Mutating a minibinder against SarZ

The target is the HTH-type transcriptional regulator SarZ from Lactobacillaceae.

Target sequence: MGVDMEKLTGVDSKVCFAIYNANKKFNRFYQNALSSYDLTYPQYIVMVVLWQYAPMTVRELGSHVDLDSGTLTPLLKRLDKKGWITKERSKKDERVVNIGVTDQAKKLEDDICTHVDTCFDILGMSKTQIADSVEVIDNILDKLDKVDTKKIKDAK

Starting minibinder: MTPEELAEKYKAELEEYRRSNPPPLTPEERAEVLRELLASMAEHMAVWGKWMAADDEEEAASYLREYNVLDARQDLLFAKYGNQ

Co-folded model of the target and the binder:
């Protein structure tokens, strides 16, 4: 056979294609689940981290959600304007801004998280299926984190 | 046509596609759908990024409407591509 085995399996067998489609469907799923709370899916993820770990700096938050400041700063600005988060300068260092959760948002945590969990149960995934899926994805992420960008550029 | 109307048009086309249960695509047709699907992925990701990084809610809403059109069109393309 004169054709590469990977070419014969095409894009529909590639991990990147599967992850793209899964992300597309999760975005739609959570947008529907969150529609009554005036939160987008990315905003919800940020709020989940803040409900668990606030107060925290923007840098610390970025590490938890794996977003750069160019994306995170506008997203936080919108959350602030909607009344979900607080921004307070550190008394020790005015250059440091701590992100917290408003009282209003604290009161909504249980309701929103319970609702989202209930919606997620519709998928019919067992705890074992979820854990296995996360493990596979985490392994892929670990491999991607170890990629040497210089080697990619030199392969041109 | 508004973004909302265009998105509904694609959703209606998807429902008709599924109801008609058409035969699998020829290899040439499948390749063309794949090309359209791959091209749409870049556009979809770019709009998603703009939506996340939008400065205000009006701008975010505009990008979200654009995202939803692309999302609906992709549903149709995925259904056609997966029909083997």
């Amino acid at each position: 056979m004169g054709v590469d085995m990977e070419k014969l399996t095409g894009v529909d067998s590639k991990v990147c294609f599967a992850i793209y489609n899964a992300n597309k469907k999760f975005n739609r799923f959570y947008q529907n689940a969150l529609s009554s709370y005036d939160l987008t899916y990315p905003q919800y993820i940020v709020m989940v981290v803040l409900w668990q770990y606030a107060p925290m700096t923007v840098r610390e938050l970025g590490s938890h959600v794996d977003l750069d400041s160019g994306t995170l700063t506008p997203l936080l600005k919108r959350l602030d304007k909607k009344g979900w988060i607080t921004k307070e300068r550190s008394k020790k260092d005015e250059r440091v801004v701590n992100i917290g959760v408003t009282d209003q948002a604290k009161k909504l945590e249980d309701d929103i998280c319970t609702h989202v969990d209930t919606c997620f149960d519709i998928l019919g995934m067992s705890k074992t299926q979820i854990a296995d899926s996360v493990e596979v994805i985490d392994n892929i992420l670990d491999k991607l984190d170890k990629v040497d960008t210089k080697k990619i550029k030199d392969a041109k | 046509m508004t973004p909302e109307e265009l998105a509904e048009k694609y959703k209606a086309e998807l429902e008709e596609y599924r109801r008609s249960n058409p035969p699998p695509l020829t290899p040439e047709e499948r390749a063309e759908v794949l090309r359209e699907l791959l091209a749409s992925m870049a556009e979809h990701m770019a709009v998603w990024g703009k939506w996340m990084a939008a400065d205000d809610e009006e701008e975010a809403a505009s990008y979200l409407r654009e995202y939803n059109v692309l999302d609906a069109r992709q549903d149709l393309l995925f259904a056609k591509y997966g029909n083997q």

All structures and changes in binding described here are computational predictions, and none has been checked by experiment.

Step 1 makes the mutation Leu34→Val in the binder's second helix, where the leucine rests against the target's Val11. The variant is a better predicted binder than the starting design and becomes the baseline. Val34 meets the target's Phe17 instead, as does the binder's Tyr81, while the binder's Trp48 loses a hydrogen bond to target Asn27. The shorter side chain may let this end of the binder settle more closely around the Phe17 ring.

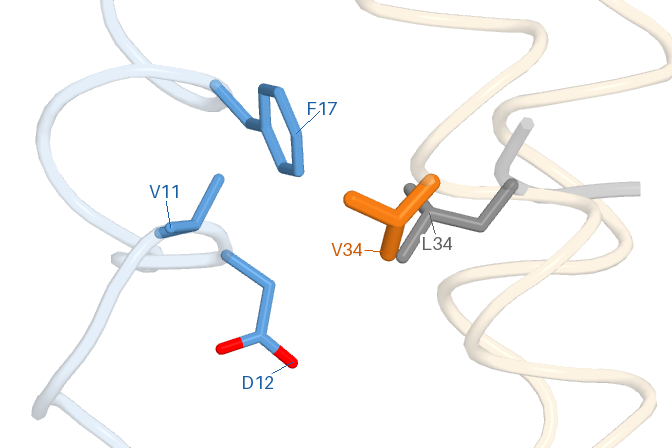
Leu34→Val near target Val11, Asp12 and Phe17, with the old side chain in gray, the new one in orange and target residues in blue. Here and below, any dashes link polar atoms that lie close in one sampled model; the discussion ignores those that don't recur across predictions.

Step 2 tries Asp71→Gln/Tyr81→Leu in the third helix. Asp71 forms salt bridges with the target's Lys24 and Arg28, plus a backbone hydrogen bond with Lys24, and Tyr81 lies against target Phe17. Predicted binding is greatly reduced, and the pair is dropped. No reliable bound arrangement emerges. Losing the negative charge or the aromatic contact could be responsible, and this step alone cannot separate them.

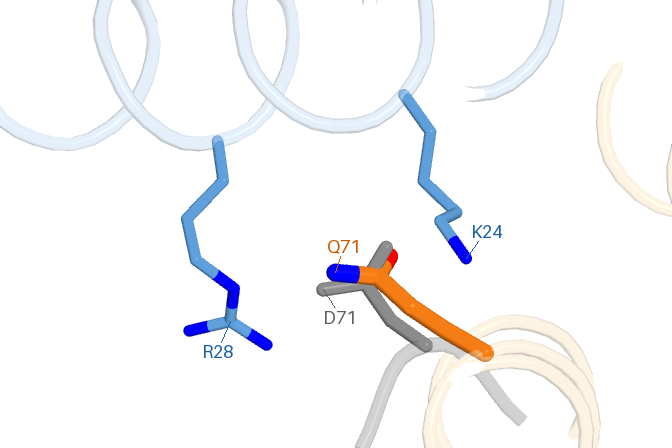
Asp71→Gln with the target's Lys24 and Arg28.

Step 3 combines Val34→Leu/Trp51→His. Val34 touches the target's Phe17, while Trp51 sits against target Thr40 and has a backbone hydrogen bond with Arg78. Predicted binding is essentially unchanged, so the baseline stays. Leu34 returns to target Val11, and His51 keeps both of those tryptophan contacts. Elsewhere, the binder's Trp48 and Tyr67 gain contacts with target Asn27, while its Phe78 and Tyr81 lose some aromatic packing. The gains and losses may cancel.

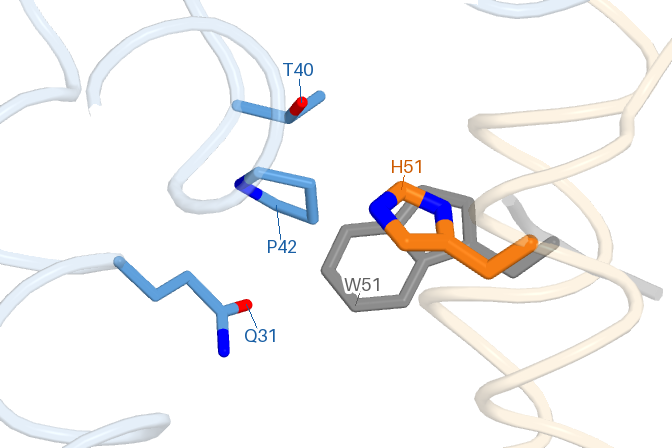
Trp51→His beside target Gln31, Thr40 and Pro42.

Step 4 introduces Gln74→Leu in the third helix. The glutamine hydrogen-bonds to the target's Tyr20 and lies against both Tyr20 and Lys24. This variant outperforms the baseline in silico and replaces it. Leu74 keeps the Lys24 contact, and the binder's Met41 gains a backbone hydrogen bond with Tyr20. Lysine has a long hydrocarbon stem beneath its charged tip, and leucine probably suits that surface better than a polar amide does.

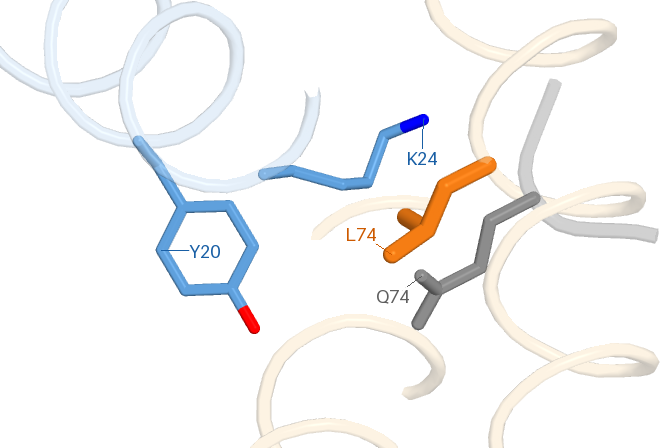
Gln74→Leu with target Tyr20 and Lys24.

Step 5 exchanges two aromatic residues in the second helix, Trp48→Tyr/Trp51→Tyr. Trp48 contacts the target's Pro42, and Trp51 contacts its Gln31, Thr40 and Arg78. The result is about level by the score, and both tryptophans stay. Tyr48 still reaches Pro42, while Tyr51 keeps Thr40 and Arg78 and trades packing against Gln31 for a hydrogen bond. This patch seems to accept other aromatic rings.

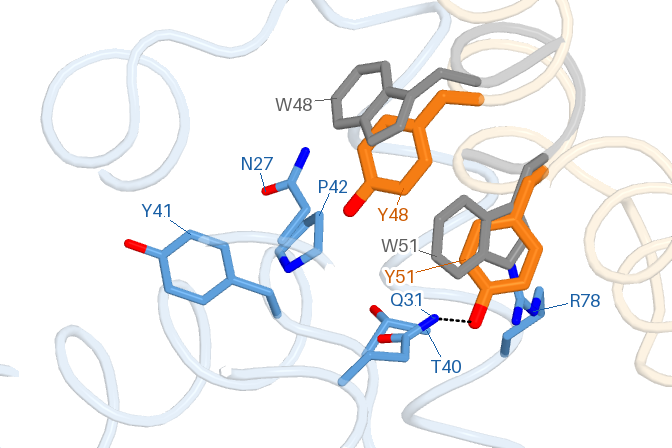
Trp48→Tyr/Trp51→Tyr among target Asn27, Gln31, Thr40, Tyr41, Pro42 and Arg78.

Step 6 tests Leu38→Glu/Glu57→Ala. Leu38 leans on the target's Phe17, and Glu57 lies against target Arg78 and Lys82, forming a salt bridge with the lysine. The variant is a far poorer predicted binder and is set aside. It cannot be placed on the target with confidence. Either mutation could be costly, since one puts a charge against a hydrophobic ring and the other removes an acid from a basic patch.

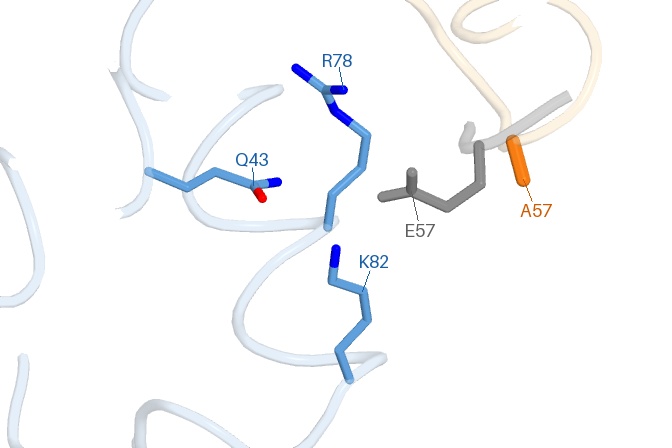
Glu57→Ala, overlaid on the earlier design's pose, with target Gln43, Arg78 and Lys82.

Step 7 makes Asp71→Leu/Phe78→Asp. Asp71 pairs with the target's Lys24 and Arg28, and Phe78 nestles against its Phe17, Tyr20 and Asn21. The design underperforms badly in silico and is not kept. Its position on the target is too uncertain to read contacts from. A likely explanation is a double mismatch, with a nonpolar group facing positive charges and an acid facing aromatic rings, though each mutation's share is unknown.

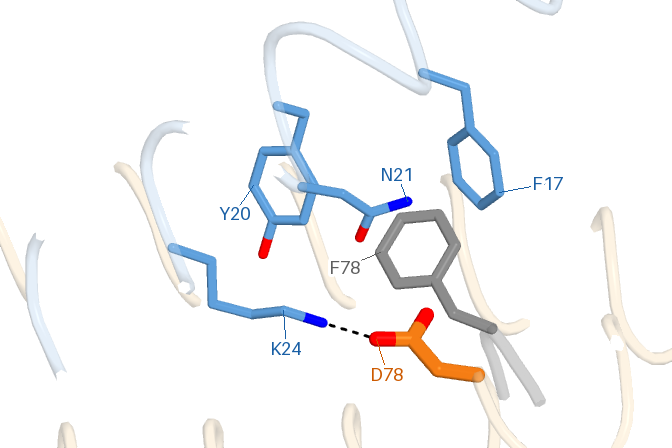
Phe78→Asp with target Phe17, Tyr20, Asn21 and Lys24.

Step 8 is the single mutation His44→Ile in the second helix. The histidine hydrogen-bonds to the target's Tyr20 and presses against Tyr20 and Lys24. Predicted binding is sharply reduced, so His44 stays. No dependable complex is predicted for the variant. Isoleucine has neither a flat ring nor a side-chain nitrogen for hydrogen bonding, which suggests that the site depends on histidine's shape, its polarity or both.

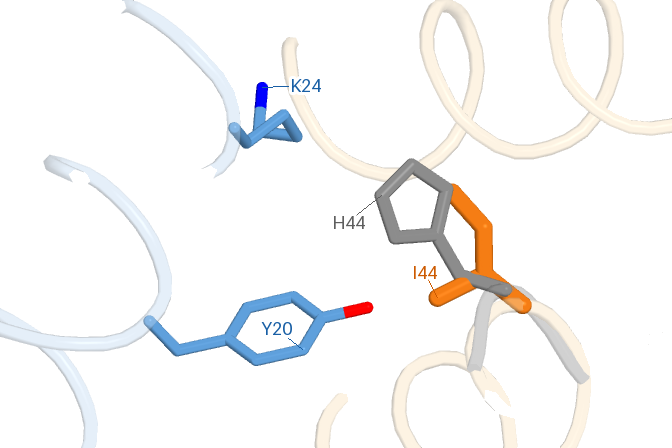
His44→Ile next to target Tyr20 and Lys24.

Step 9 pairs Asp55→Glu/Leu64→Met. Asp55, in the loop between the second and third helices, only grazes the target's Lys77 and Arg78, and Leu64 has no consistent target contact. The variant is superior by the score, and both mutations enter the baseline. Glu55 now also brushes target Pro74, and Met64 just reaches target Gln31. The binder's Glu57 trades packing against target Arg78 for a salt bridge, while Trp51 and Met52 of the binder lose their backbone hydrogen bonds with that arginine. Better charge pairing may explain the gain, but neither mutation can be credited alone.

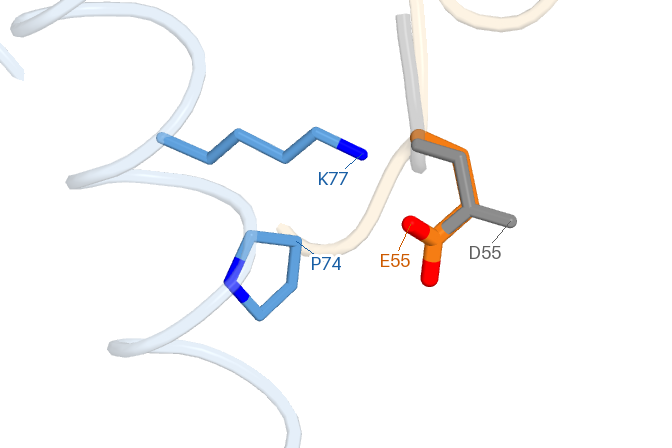
Asp55→Glu near target Pro74 and Lys77.

Step 10 tries Leu74→Asp, where the leucine rests on the target's Lys24. This is a much poorer predicted binder, and Leu74 is retained. Asp74 touches Lys24 and hydrogen-bonds to target Tyr20, much as the original glutamine does, but the binder's Met41 and Asp71 lose their backbone hydrogen bonds with Tyr20 and Lys24, respectively. Leucine beats both polar residues here, perhaps because their hydrogen bond does not repay the cost of shedding water, which is especially high for a charged group.

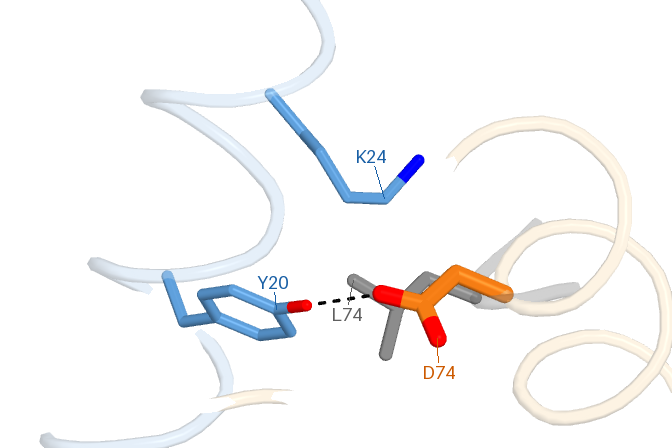
Leu74→Asp with target Tyr20 and Lys24.

Step 11 makes Met52→Glu in the second helix, where methionine contacts the target's Pro42 and Thr71. The variant is far inferior by the score and is discarded. Glu52 keeps Thr71 but loses Pro42. The binder's Trp48 also comes away from Pro42, and its Trp51 from target Gln31. A carboxylate is a poor partner for proline's nonpolar ring and seems to loosen the surrounding cluster.

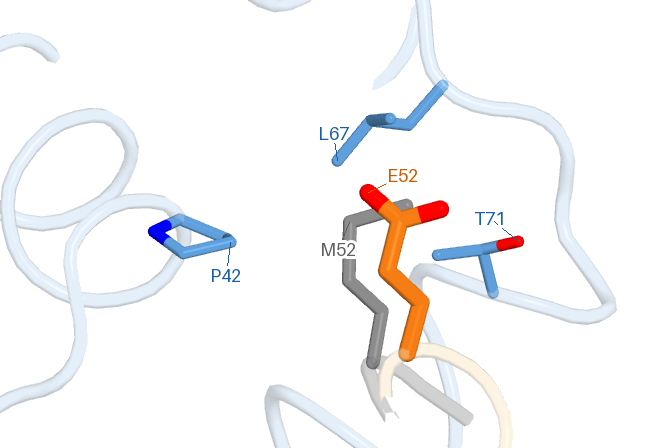
Met52→Glu among target Pro42, Leu67 and Thr71.

Step 12 tests Asp71→Gln on its own, replacing the acid that bridges to the target's Lys24 and Arg28. Predicted binding is greatly reduced, and the baseline stands. Gln71 still lies against Lys24 and hydrogen-bonds to its backbone, but the salt bridges are gone. This points to the charge as the important feature, and its loss may well contribute to the results of steps 2 and 7.

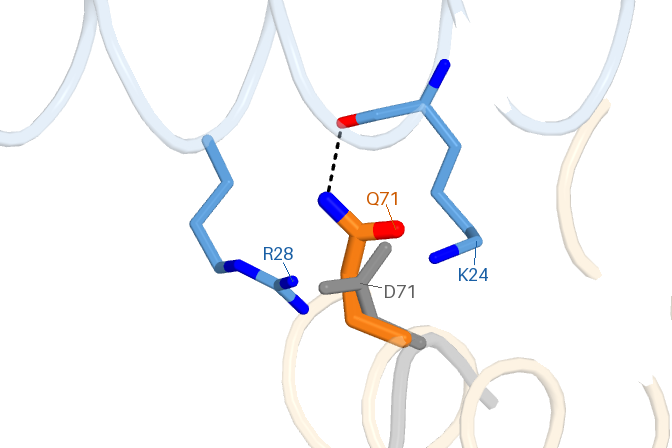
Asp71→Gln facing target Lys24 and Arg28.

Step 13 introduces Glu55→Gly in the loop, where glutamate lightly touches the target's Pro74, Lys77 and Arg78. The variant underperforms in silico and is dropped. Gly55 keeps only a faint contact with Lys77, and the binder's Trp48, Trp51 and Met52 lose packing against target Asn27, Pro42 and Thr71, respectively. Glycine removes a charge and adds flexibility, which may unsettle the neighboring helix.

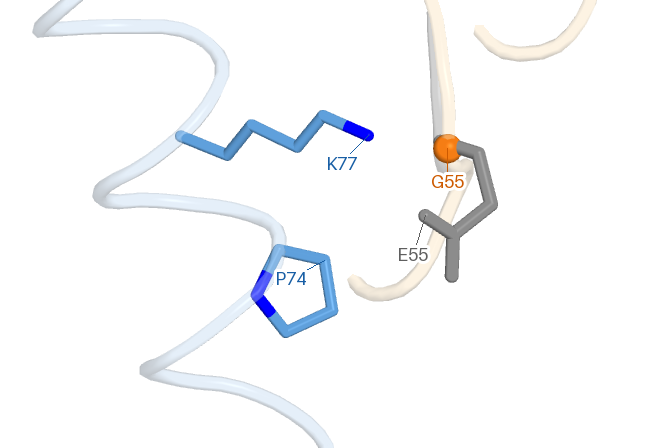
Glu55→Gly near target Pro74 and Lys77.

Step 14 makes Ala60→Ser in the third helix, where alanine just grazes the target's Arg78. The result is a far poorer predicted binder, so Ala60 stays. Ser60 gains a hydrogen bond to Arg78, while the binder's Trp51 loses target Pro42 and its Met52 loses target Thr71. The new bond may come at the expense of nearby packing, and serine favors helices less than alanine does, but the contacts do not fully explain so large a drop.

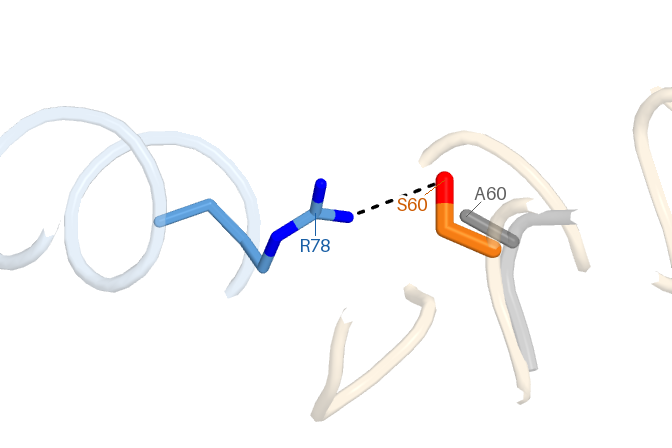
Ala60→Ser with the target's Arg78.

Step 15 tries Glu55→Met, again replacing the glutamate that skims target Pro74, Lys77 and Arg78. It is inferior by the score and is not adopted. Met55 makes a firmer contact with Pro74, which apparently does not compensate. Since glycine and methionine both trail glutamate, a negative charge near Lys77 and Arg78 probably helps even without a direct salt bridge.

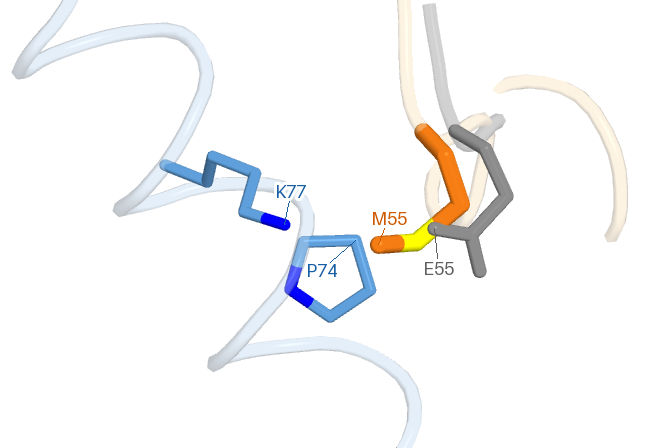
Glu55→Met beside target Pro74 and Lys77.

Step 16 combines Tyr67→Glu/Tyr81→His in the third helix. Tyr67 brushes the target's Lys24 and Asn27, and Tyr81 rests on its Phe17. Predicted binding is reduced, and both tyrosines stay. Glu67 finds no lasting partner, while His81 still touches Phe17. The binder's Asp75 gains a salt bridge to target Lys25, but its Asp71 loses the backbone hydrogen bond with Lys24. That loss or the smaller aromatic surface may be the cause, and the two mutations cannot be told apart.

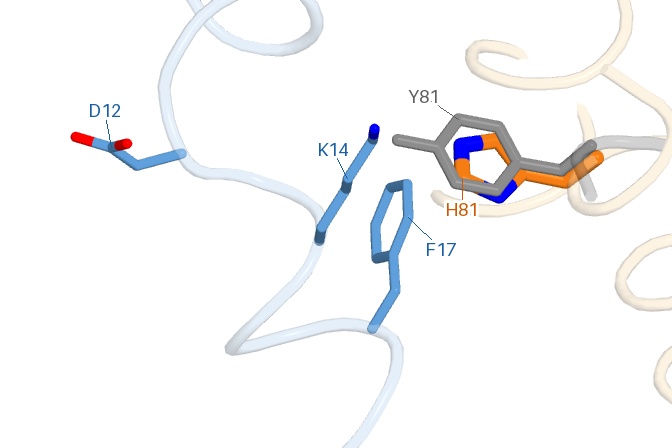
Tyr81→His with target Asp12, Lys14 and Phe17.

The best design overall is the baseline from step 9, carrying Leu34→Val/Asp55→Glu/Leu64→Met/Gln74→Leu. It is a far better predicted binder than the starting design, and its interface is modelled with confidence.

Final minibinder: MTPEELAEKYKAELEEYRRSNPPPLTPEERAEVVRELLASMAEHMAVWGKWMAAEDEEEAASYMREYNVLDARLDLLFAKYGNQ

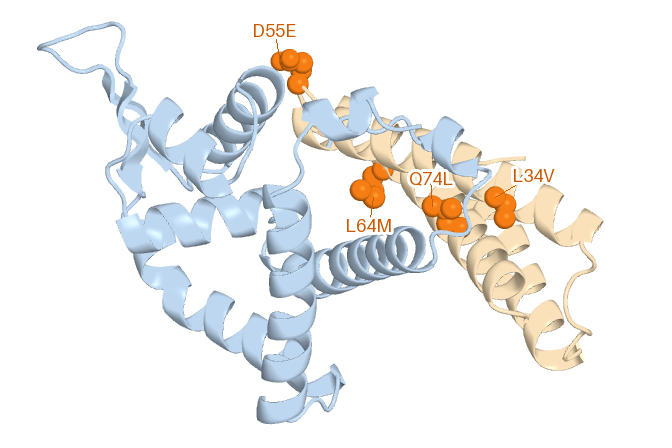
The whole final complex, with the target in pale blue, the binder in pale orange and side chains that differ from the start as orange spheres.

The predictions favor a binder that covers the target's Phe17, Tyr20 and the stem of Lys24 with nonpolar and aromatic side chains, here Leu38, Met41, Met45, Leu74, Phe78 and Tyr81. Leucine is preferred to glutamine or aspartate at binder position 74, and valine to leucine at 34 when tested alone. Position 44 favors histidine, with its hydrogen bond to Tyr20, over isoleucine. A second patch around target Pro42 is suited by aromatic rings at binder positions 48 and 51 and methionine at 52, with alanine preferred to serine nearby at 60.

The predictions also favor acids opposite the target's basic residues. The binder's Asp71 and Asp75 face Lys24 and Arg28, its Glu57 faces Arg78 and Lys82, and its Glu55 sits near Lys77, with the strongest evidence for Asp71. They argue against neutralizing these acids, placing charges in the nonpolar patches as at positions 52 and 74, and giving up established packing for an extra hydrogen bond.